# Tuning a nanobody against a Clostridiaceae amidase

The target is an N-acetylmuramoyl-L-alanine amidase from Clostridiaceae, possibly just one domain of it, and the binder is a 116-residue nanobody. Every structure and binding effect described here comes from computation, not experiment.

Target sequence: MTGWQTIDGVKYSFSSTGVLQDGWVQDGGNWRFYSGNKPLTGWWSIGGGDAKKTYYFDPYGNMTAGKWLQIDGQWYYFNADGALARSVRIDGYEVDEHGVRKSK

Starting nanobody: EVQLQASGGGLVQAGGSLRLSCAASRSVSSMFRLGWYRQAPGKQRELVASIYSSGITIYPDSVKGRFAISRDNAENTVYLQMNSLKPEDTAVYYCNTRDLDGREFWGQGTQVTVSS

Folding the sequences together gives this model.
Amino acid sequence: MTGWQTIDGVKYSFSSTGVLQDGWVQDGGNWRFYSGNKPLTGWWSIGGGDAKKTYYFDPYGNMTAGKWLQIDGQWYYFNADGALARSVRIDGYEVDEHGVRKSK
Amino acid sequence: EVQLQASGGGLVQAGGSLRLSCAASRSVSSMFRLGWYRQAPGKQRELVASIYSSGITIYPDSVKGRFAISRDNAENTVYLQMNSLKPEDTAVYYCNTRDLDGREFWGQGTQVTVSS
């Protein structure tokens, strides 16, 4: 199998030689990160050293990007590349070092 | 054909540290991905750290800031440094690698038990 394949309702990405791929994969307008045969879901830190960034993937594996999202009662902003915003002001709100939106 | 041997588990008190080691029979620098998984009784196996050939690492939020994966190419070994251990980290820990052809290899598990 090569490219994207649906097996039992789950999408897999395959190399040109038919081997499952790991890492970032784009499907339509959505990015996912695969580890083995499954996309990551929930909160993950991805990157090397000081370039490490925090991401959130929905239950379908879709990376949150370019928007605010409420997770477990707290508001977070994810930049267009999917990275969690920290220690910054977005749309007039302060976002702390953990990415949590503060009251104005 | 990669053989993996995980070691370094044991009993430790909460707040303590352990370093797991996974010795590989082939150069770890030639692997696409090296990883550590854990499985607690009655739970599904979960990824706790991976390091890619590019040097990129990934961690779930549950271990972020406490666990660190690293590799030592000279010793053909991958490590998991576990700090600030909690009882919920109790599990059998497995190392895993994927080579450049996409083949996956698993080591035997090592038990980590964290007492309160």

Residues are numbered sequentially along each chain, not by an antibody scheme.

The starting design lays CDR2 and the adjoining framework along a target strand. The backbones of binder T57, Y59 and D61 hydrogen-bond to target G47, S45 and W43, respectively. Binder I58 nestles against target F33, W44 and I46, and binder L47 and P60 also lean on W44. Nearby, binder F32, R33, Y52 and R98 gather around target D22, a loop aspartate that forms salt bridges with the arginines.

Each variant is built on the best design so far and compared with it. All changes are in the binder.

## 1. L100Y

Binder L100, in CDR3, has no stable contact with the target and becomes tyrosine. Computed binding goes up, and L100Y is carried forward. The tyrosine finds no lasting partner either, so the contacts do not explain the gain.

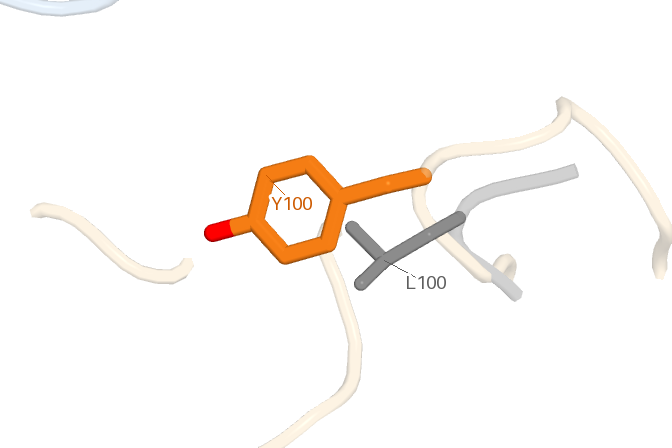
L100Y, with no target residue near enough to draw; close-ups show the old side chain in gray, the new one in orange and target residues in blue. Throughout, dashed lines are the polar contacts of just the one model drawn; the text follows the consensus of the predictions, so the two can differ.

## 2. G55S

Binder G55, in CDR2, only grazes target G47 and G48. With serine there, predicted binding is essentially unchanged, and glycine stays. The serine skims the same residues, suggesting that this edge position has room for a small side chain but little use for it.

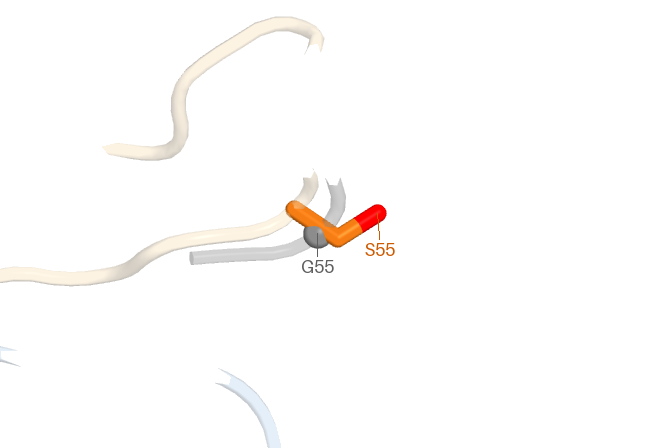
G55S, with no target residue close enough to draw.

## 3. R33F and Y59R

Phenylalanine replaces binder R33, the CDR1 salt-bridge partner of target D22. Arginine replaces binder Y59 in CDR2, whose backbone pairs with target S45. Predicted binding is far weaker, and both changes are dropped. The complex cannot be modelled reliably. Losing the positive charge beside D22 could be responsible, as could adding one near target K52.

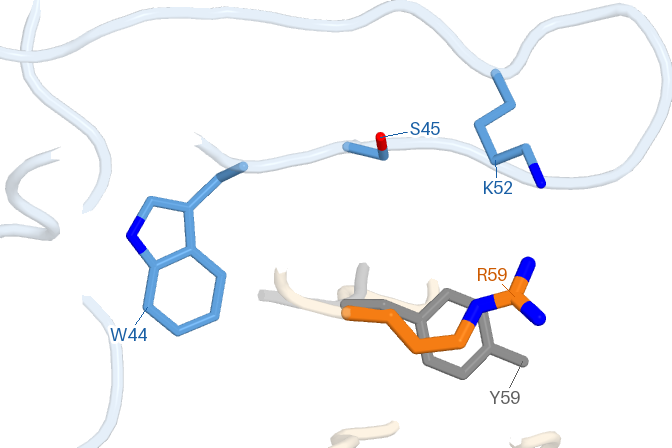
Y59R beside target W44, S45 and K52.

## 4. Y52T and Y59H

Binder Y52, in CDR2, hydrogen-bonds to target D22 and rests against both it and target F33. It becomes threonine, while the strand-pairing binder Y59 becomes histidine. The variant scores below the best design so far and is set aside. Its placement is uncertain. Threonine is probably too short to do the tyrosine's job, though the histidine may share the blame.

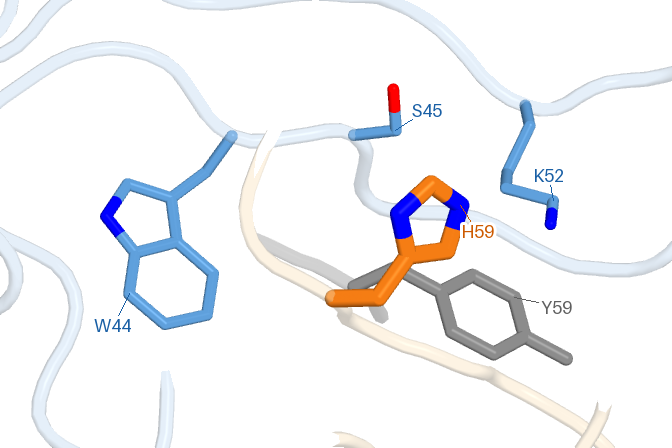
Y59H with target W44, S45 and K52.

## 5. F32E and R33K

In CDR1, binder F32 now lies against target K11 and D22, and binder R33 forms its salt bridge with D22. They become glutamate and lysine. The pair is predicted to strengthen binding, and both are kept. The lysine preserves the salt bridge, while the glutamate gives up the ring's packing and puts a negative charge near D22. That would ordinarily be unfavorable, so the contacts leave the gain unexplained.

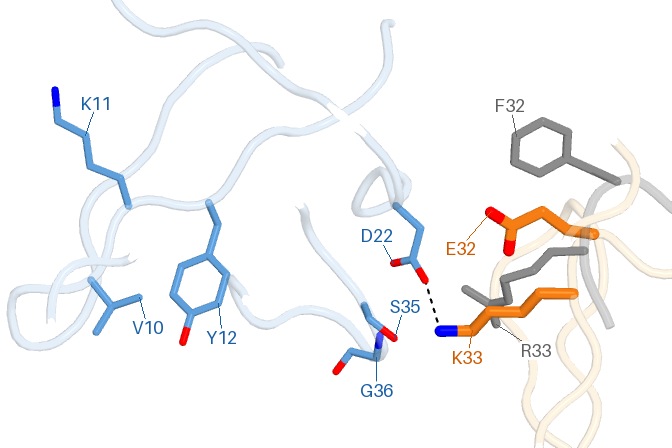
F32E and R33K amid target V10, K11, Y12, D22, S35 and G36.

## 6. T57E

Binder T57, in CDR2, hydrogen-bonds to the backbone of target G47 through both its main chain and its side chain. With glutamate in its place, predicted affinity is higher, and T57E is carried forward. The main-chain pairing survives, and the longer, acidic side chain reaches target K52 to form a salt bridge. That charge pair probably more than repays the lost threonine hydrogen bond.

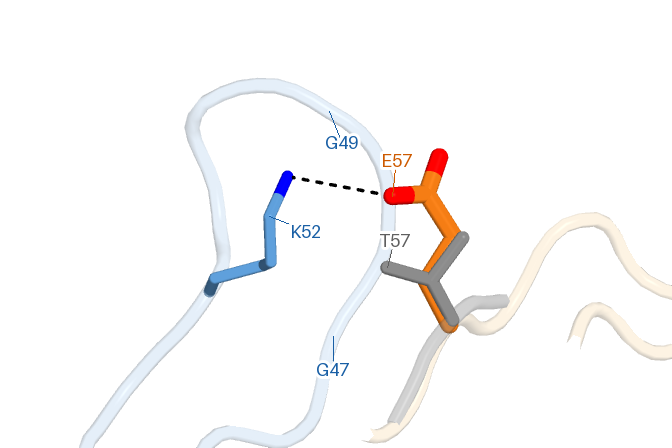
T57E with target G47, G49 and K52.

## 7. Y52K and I58P

Lysine replaces binder Y52, which contacts target D22 and F33. Proline replaces binder I58, which sits against target F33, W44 and I46. Computed binding goes down sharply, and neither is kept. No dependable model of the complex emerges. Proline may distort the paired strand, and lysine lacks the tyrosine's flat packing surface, so either could do the damage.

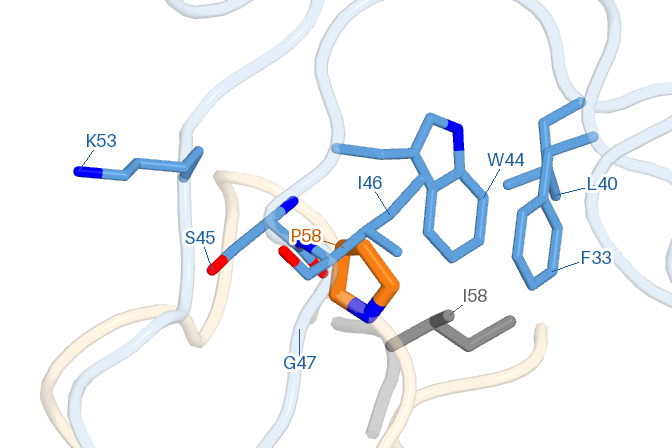
I58P, with the variant laid onto the earlier design's pose, near target F33, L40, W44, S45, I46, G47 and K53.

## 8. K33R and Y100L

Binder K33, salt-bridged to target D22, returns to arginine. Binder Y100, now brushing target V19, returns to leucine. Predicted affinity holds about level, so K33 and Y100 remain. The arginine keeps the salt bridge and the leucine still brushes V19. Either positive residue seems to serve at 33, and the earlier advantage of tyrosine at 100 is not evident in this combination.

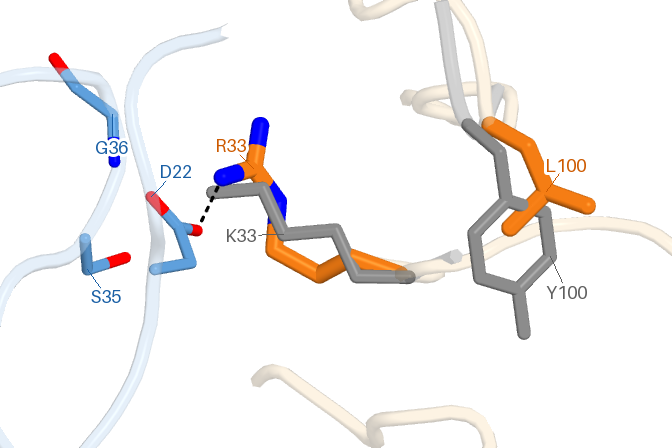
K33R and Y100L, with target D22, S35 and G36 drawn.

## 9. E57N and Y59T

Binder E57 forms the salt bridge with target K52, and binder Y59 now lies against that same lysine. They become asparagine and threonine. The pair is predicted to weaken binding and is discarded. Both new residues keep their backbone pairing and hydrogen-bond to K52, and binder I56 settles against target G47. Neutral hydrogen bonds may be a poor trade for the charge pair and the ring's packing, though the two losses cannot be separated.

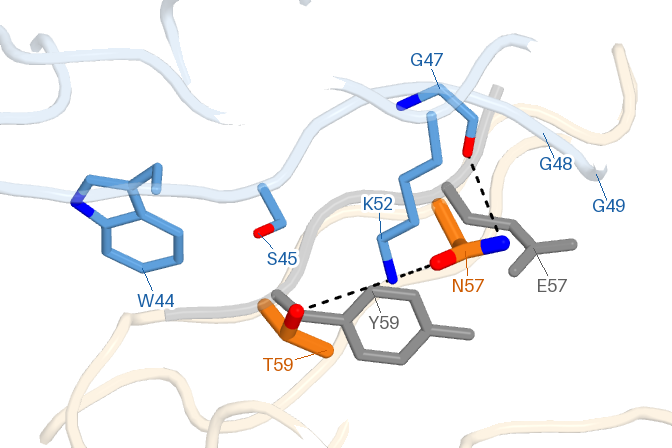
E57N and Y59T alongside target W44, S45, G47, G48, G49 and K52.

## 10. E57F and G102Y

Phenylalanine replaces binder E57, the partner of target K52. In CDR3, tyrosine replaces binder G102, which lightly meets target V19. Predicted affinity is lower, and the variant is left behind. The tyrosine makes fuller contact with V19, but the phenylalanine retains only the backbone bond to target G47. The missing salt bridge is the likelier cost.

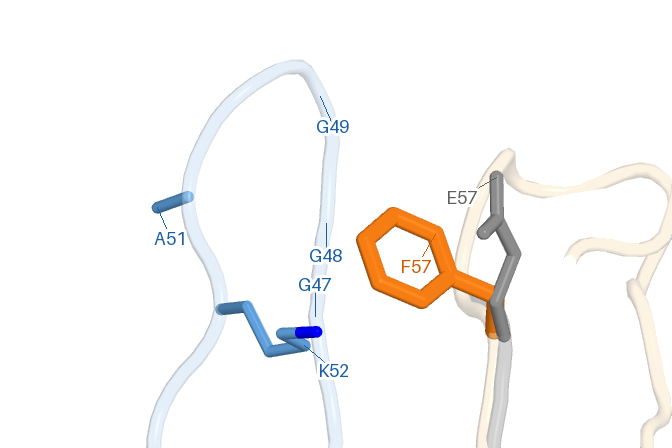
E57F near target G47, G48, G49, A51 and K52.

## 11. Y59F and D101S

Binder Y59, paired with target S45 and resting on target K52, becomes phenylalanine. Binder D101, a CDR3 residue just within reach of target V19, becomes serine. Computed binding hardly moves, and neither change is adopted. Both positions keep their contacts, which suggests that the hydroxyl at 59 is dispensable.

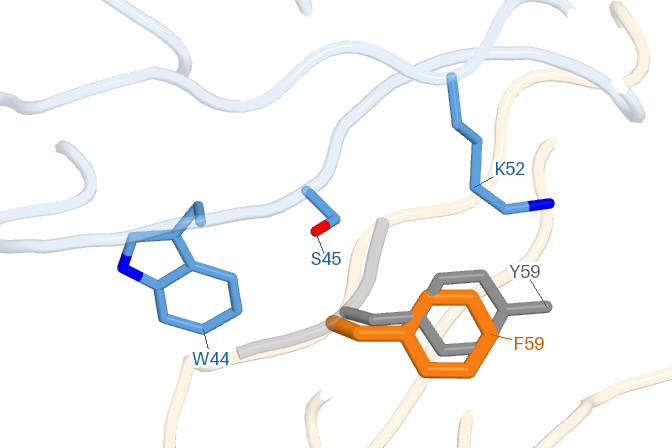
Y59F next to target W44, S45 and K52.

## 12. E57L

Binder E57, which pairs with target G47 and forms the salt bridge with target K52, becomes leucine. The variant scores far below the best design so far, so glutamate stays. The backbone bond remains, but the salt bridge disappears and binder Y59 loses its contact with K52. New hydrogen bonds from binder Y100 and D101 to target S15 and T17 do not compensate. This lone change supports a role for the acid, perhaps partly in holding K52 where residue 59 can meet it.

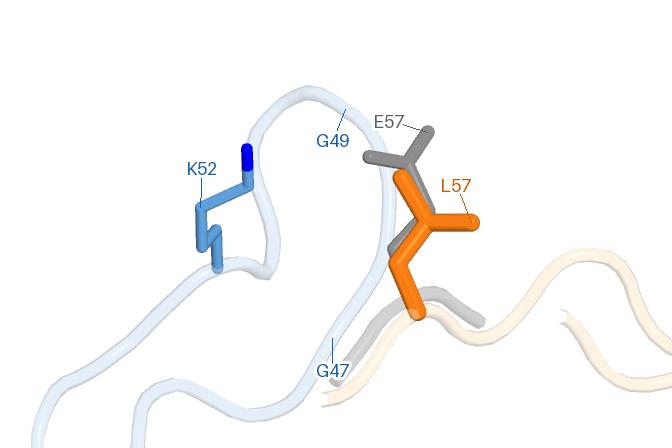
E57L with target G47, G49 and K52.

## 13. I58G

Binder I58 fills the hydrophobic patch formed by target F33, W44 and I46, and glycine removes its side chain. Predicted affinity is much lower, and the change is rejected. The binder no longer has a well-defined placement. Glycine probably leaves the patch uncovered and makes the strand more flexible, which points to I58 as an anchor.

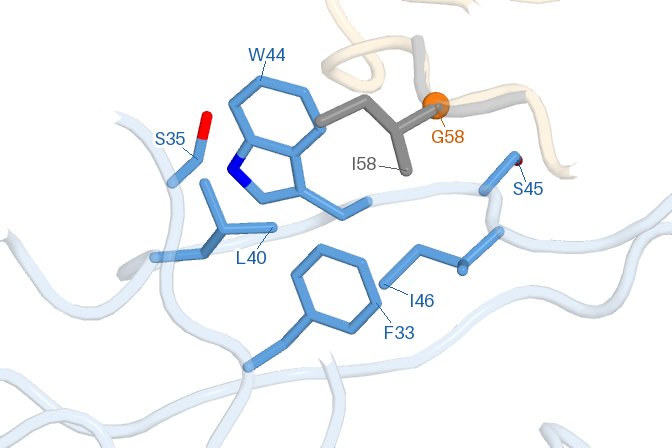
I58G among target F33, S35, L40, W44, S45 and I46.

## 14. Y52Q and G102K

Glutamine replaces binder Y52, which spans target D22 and F33. Lysine replaces binder G102, at the fringe of target V19. Computed binding goes down steeply, and both are dropped. The modelled complex is too uncertain to read contacts from. Every variant so far that removes the ring at 52 has fared poorly, although each carries a second change.

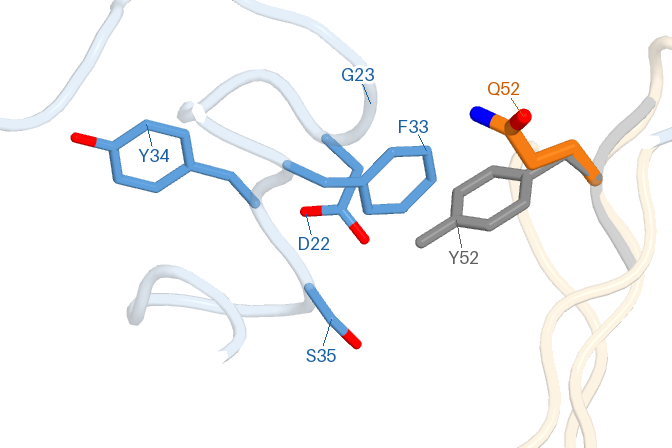
Y52Q, with the variant laid onto the earlier design's pose, near target D22, G23, F33, Y34 and S35.

## 15. M31L and Y59L

Binder M31, in CDR1, has no persistent target contact, while binder Y59 pairs with target S45 and leans on target K52. Both become leucine. Predicted binding is stronger, and both changes are carried forward.

L31 stays clear of the target, and L59 keeps the tyrosine's contacts, so an aromatic ring is apparently unnecessary there. Elsewhere, binder E32 and Y100 gain hydrogen bonds with target D22 and S15, and binder I56 meets target G47. The interface may have settled more snugly, but neither leucine can be credited alone.

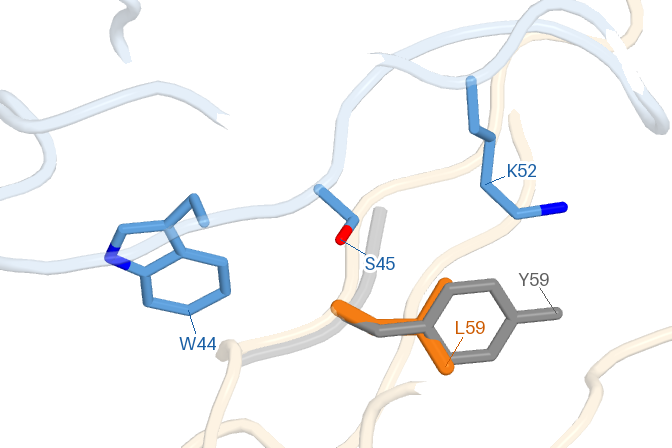
Y59L beside target W44, S45 and K52.

## 16. Y52F

Binder Y52 hydrogen-bonds to target D22 while its ring contacts D22 and target F33. Phenylalanine removes only the hydroxyl. The change is predicted to weaken binding, so tyrosine stays. The ring contacts persist, but the hydrogen bond is gone. Binder K33 also sits less closely on D22, and binder Y100 and D101 lose their bonds to target S15 and T17, although binder E57 gains one to the backbone of target G49. The hydroxyl probably helps organize the contacts around D22.

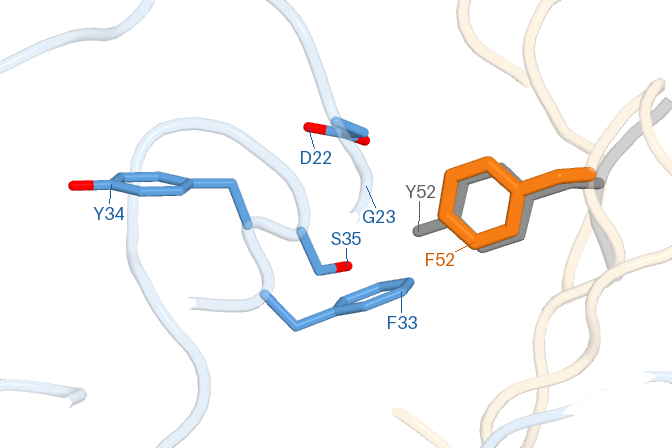
Y52F with target D22, G23, F33, Y34 and S35.

## 17. R98I and G102N

Binder R98, in CDR3, forms a salt bridge with target D22 and hydrogen-bonds to the backbone of target L20. It becomes isoleucine, and binder G102, marginally in contact with target V19, becomes asparagine. Predicted binding is weaker, and the pair is not kept. The isoleucine holds no stable contact, and the asparagine only grazes target N37. Binder E32, Y100 and D101 lose their hydrogen bonds to the target too. The cost could come from the missing arginine or from either new residue unsettling the loop.

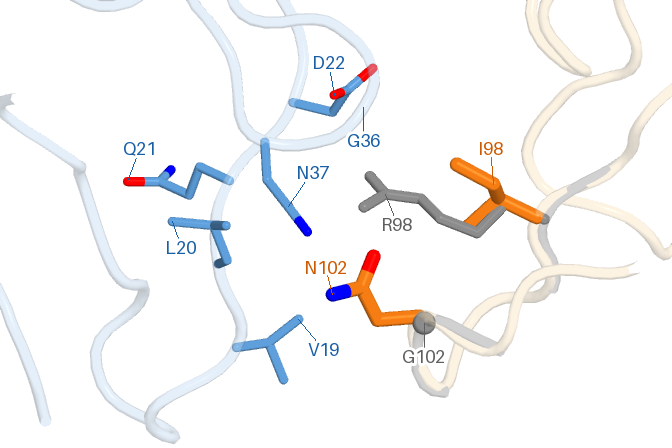
R98I and G102N near target V19, L20, Q21, D22, G36 and N37.

## 18. R98S

Binder R98, with its links to target L20 and D22, now becomes serine on its own. The variant scores about level with the best design so far, and arginine is retained. Serine makes neither contact, so this salt bridge appears dispensable, perhaps because binder K33 already pairs with D22. The previous loss therefore more likely reflects isoleucine at 98 or asparagine at 102 than the absence of arginine.

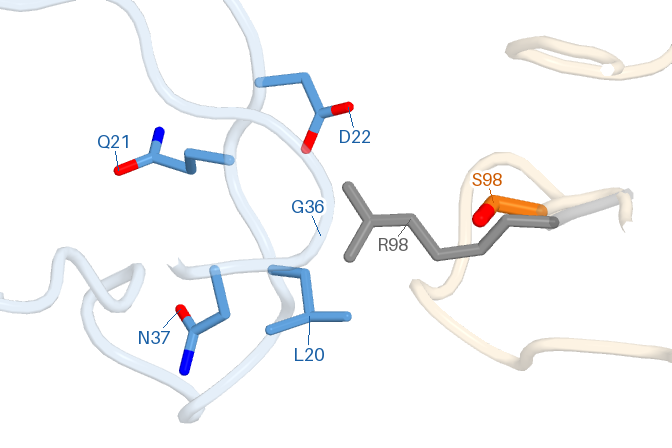
R98S with target L20, Q21, D22, G36 and N37.

## 19. K33G and L59G

Binder K33 forms the salt bridge with target D22 and now also hydrogen-bonds to target S35. Binder L59 pairs with target S45 and rests on target K52. Both become glycine. Predicted affinity is far lower, and both changes are discarded.

The binder shifts on the target. G33 has no lasting contact and G59 keeps only its backbone bond, while binder E32, I56 and I58 lose contacts with target D22, G47 and W44, respectively. Stripping side chains from both parts of the interface probably loosens the whole arrangement, though their shares are unknown.

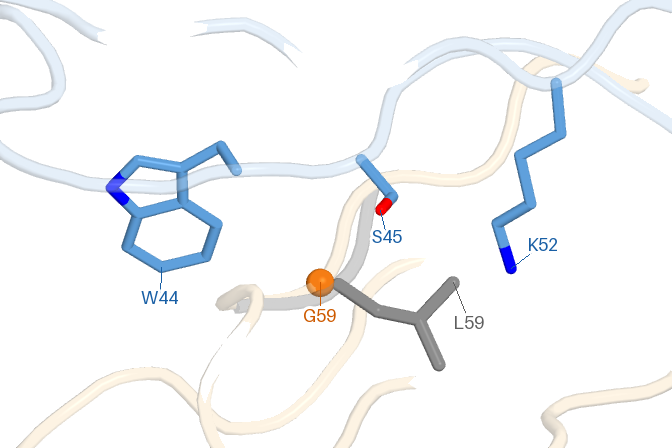
L59G beside target W44, S45 and K52.

## What this target wants from a binder

The best design overall is variant 15, which carries M31L, F32E, R33K, T57E, Y59L and L100Y. It scores far above the starting design, and its interface is predicted with confidence.

Final nanobody: EVQLQASGGGLVQAGGSLRLSCAASRSVSSLEKLGWYRQAPGKQRELVASIYSSGIEILPDSVKGRFAISRDNAENTVYLQMNSLKPEDTAVYYCNTRDYDGREFWGQGTQVTVSS

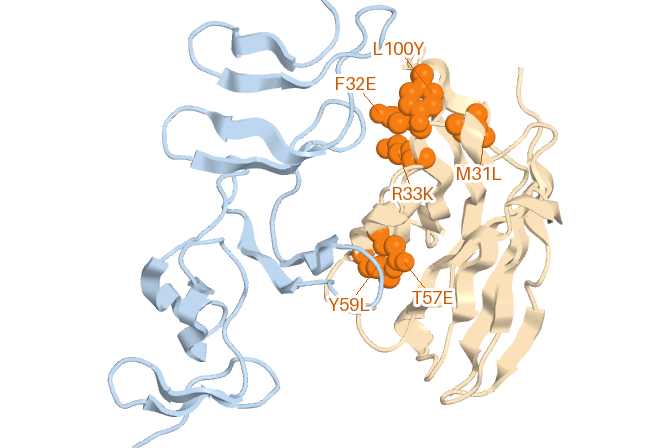
The whole final complex, with the target pale blue, the binder pale orange and side chains that differ from the start as orange spheres.

The predictions favor a binder whose backbone at 57, 59 and 61 pairs with target G47, S45 and W43. Along that strand, they favor glutamate at binder 57 to meet target K52, and hydrophobic isoleucine at 58 to cover target F33, W44 and I46. Binder 59 appears to suit a sizeable, largely nonpolar side chain that can rest on K52: leucine, tyrosine or phenylalanine.

Around target D22, the predictions favor tyrosine at binder 52, hydroxyl included, and lysine or arginine at 33, though the evidence for 33 comes only from paired changes. Binder 55, 98 and 101 look more forgiving, each accepting serine. The contributions of binder L31, E32 and Y100 remain poorly explained.

The clearest things to avoid are leucine in place of the acid at binder 57, removing the side chain at 58 and losing the hydroxyl at 52. Paired changes also counsel against other neutral residues at 57, proline at 58, an uncharged residue at 33, and small or basic residues at 59.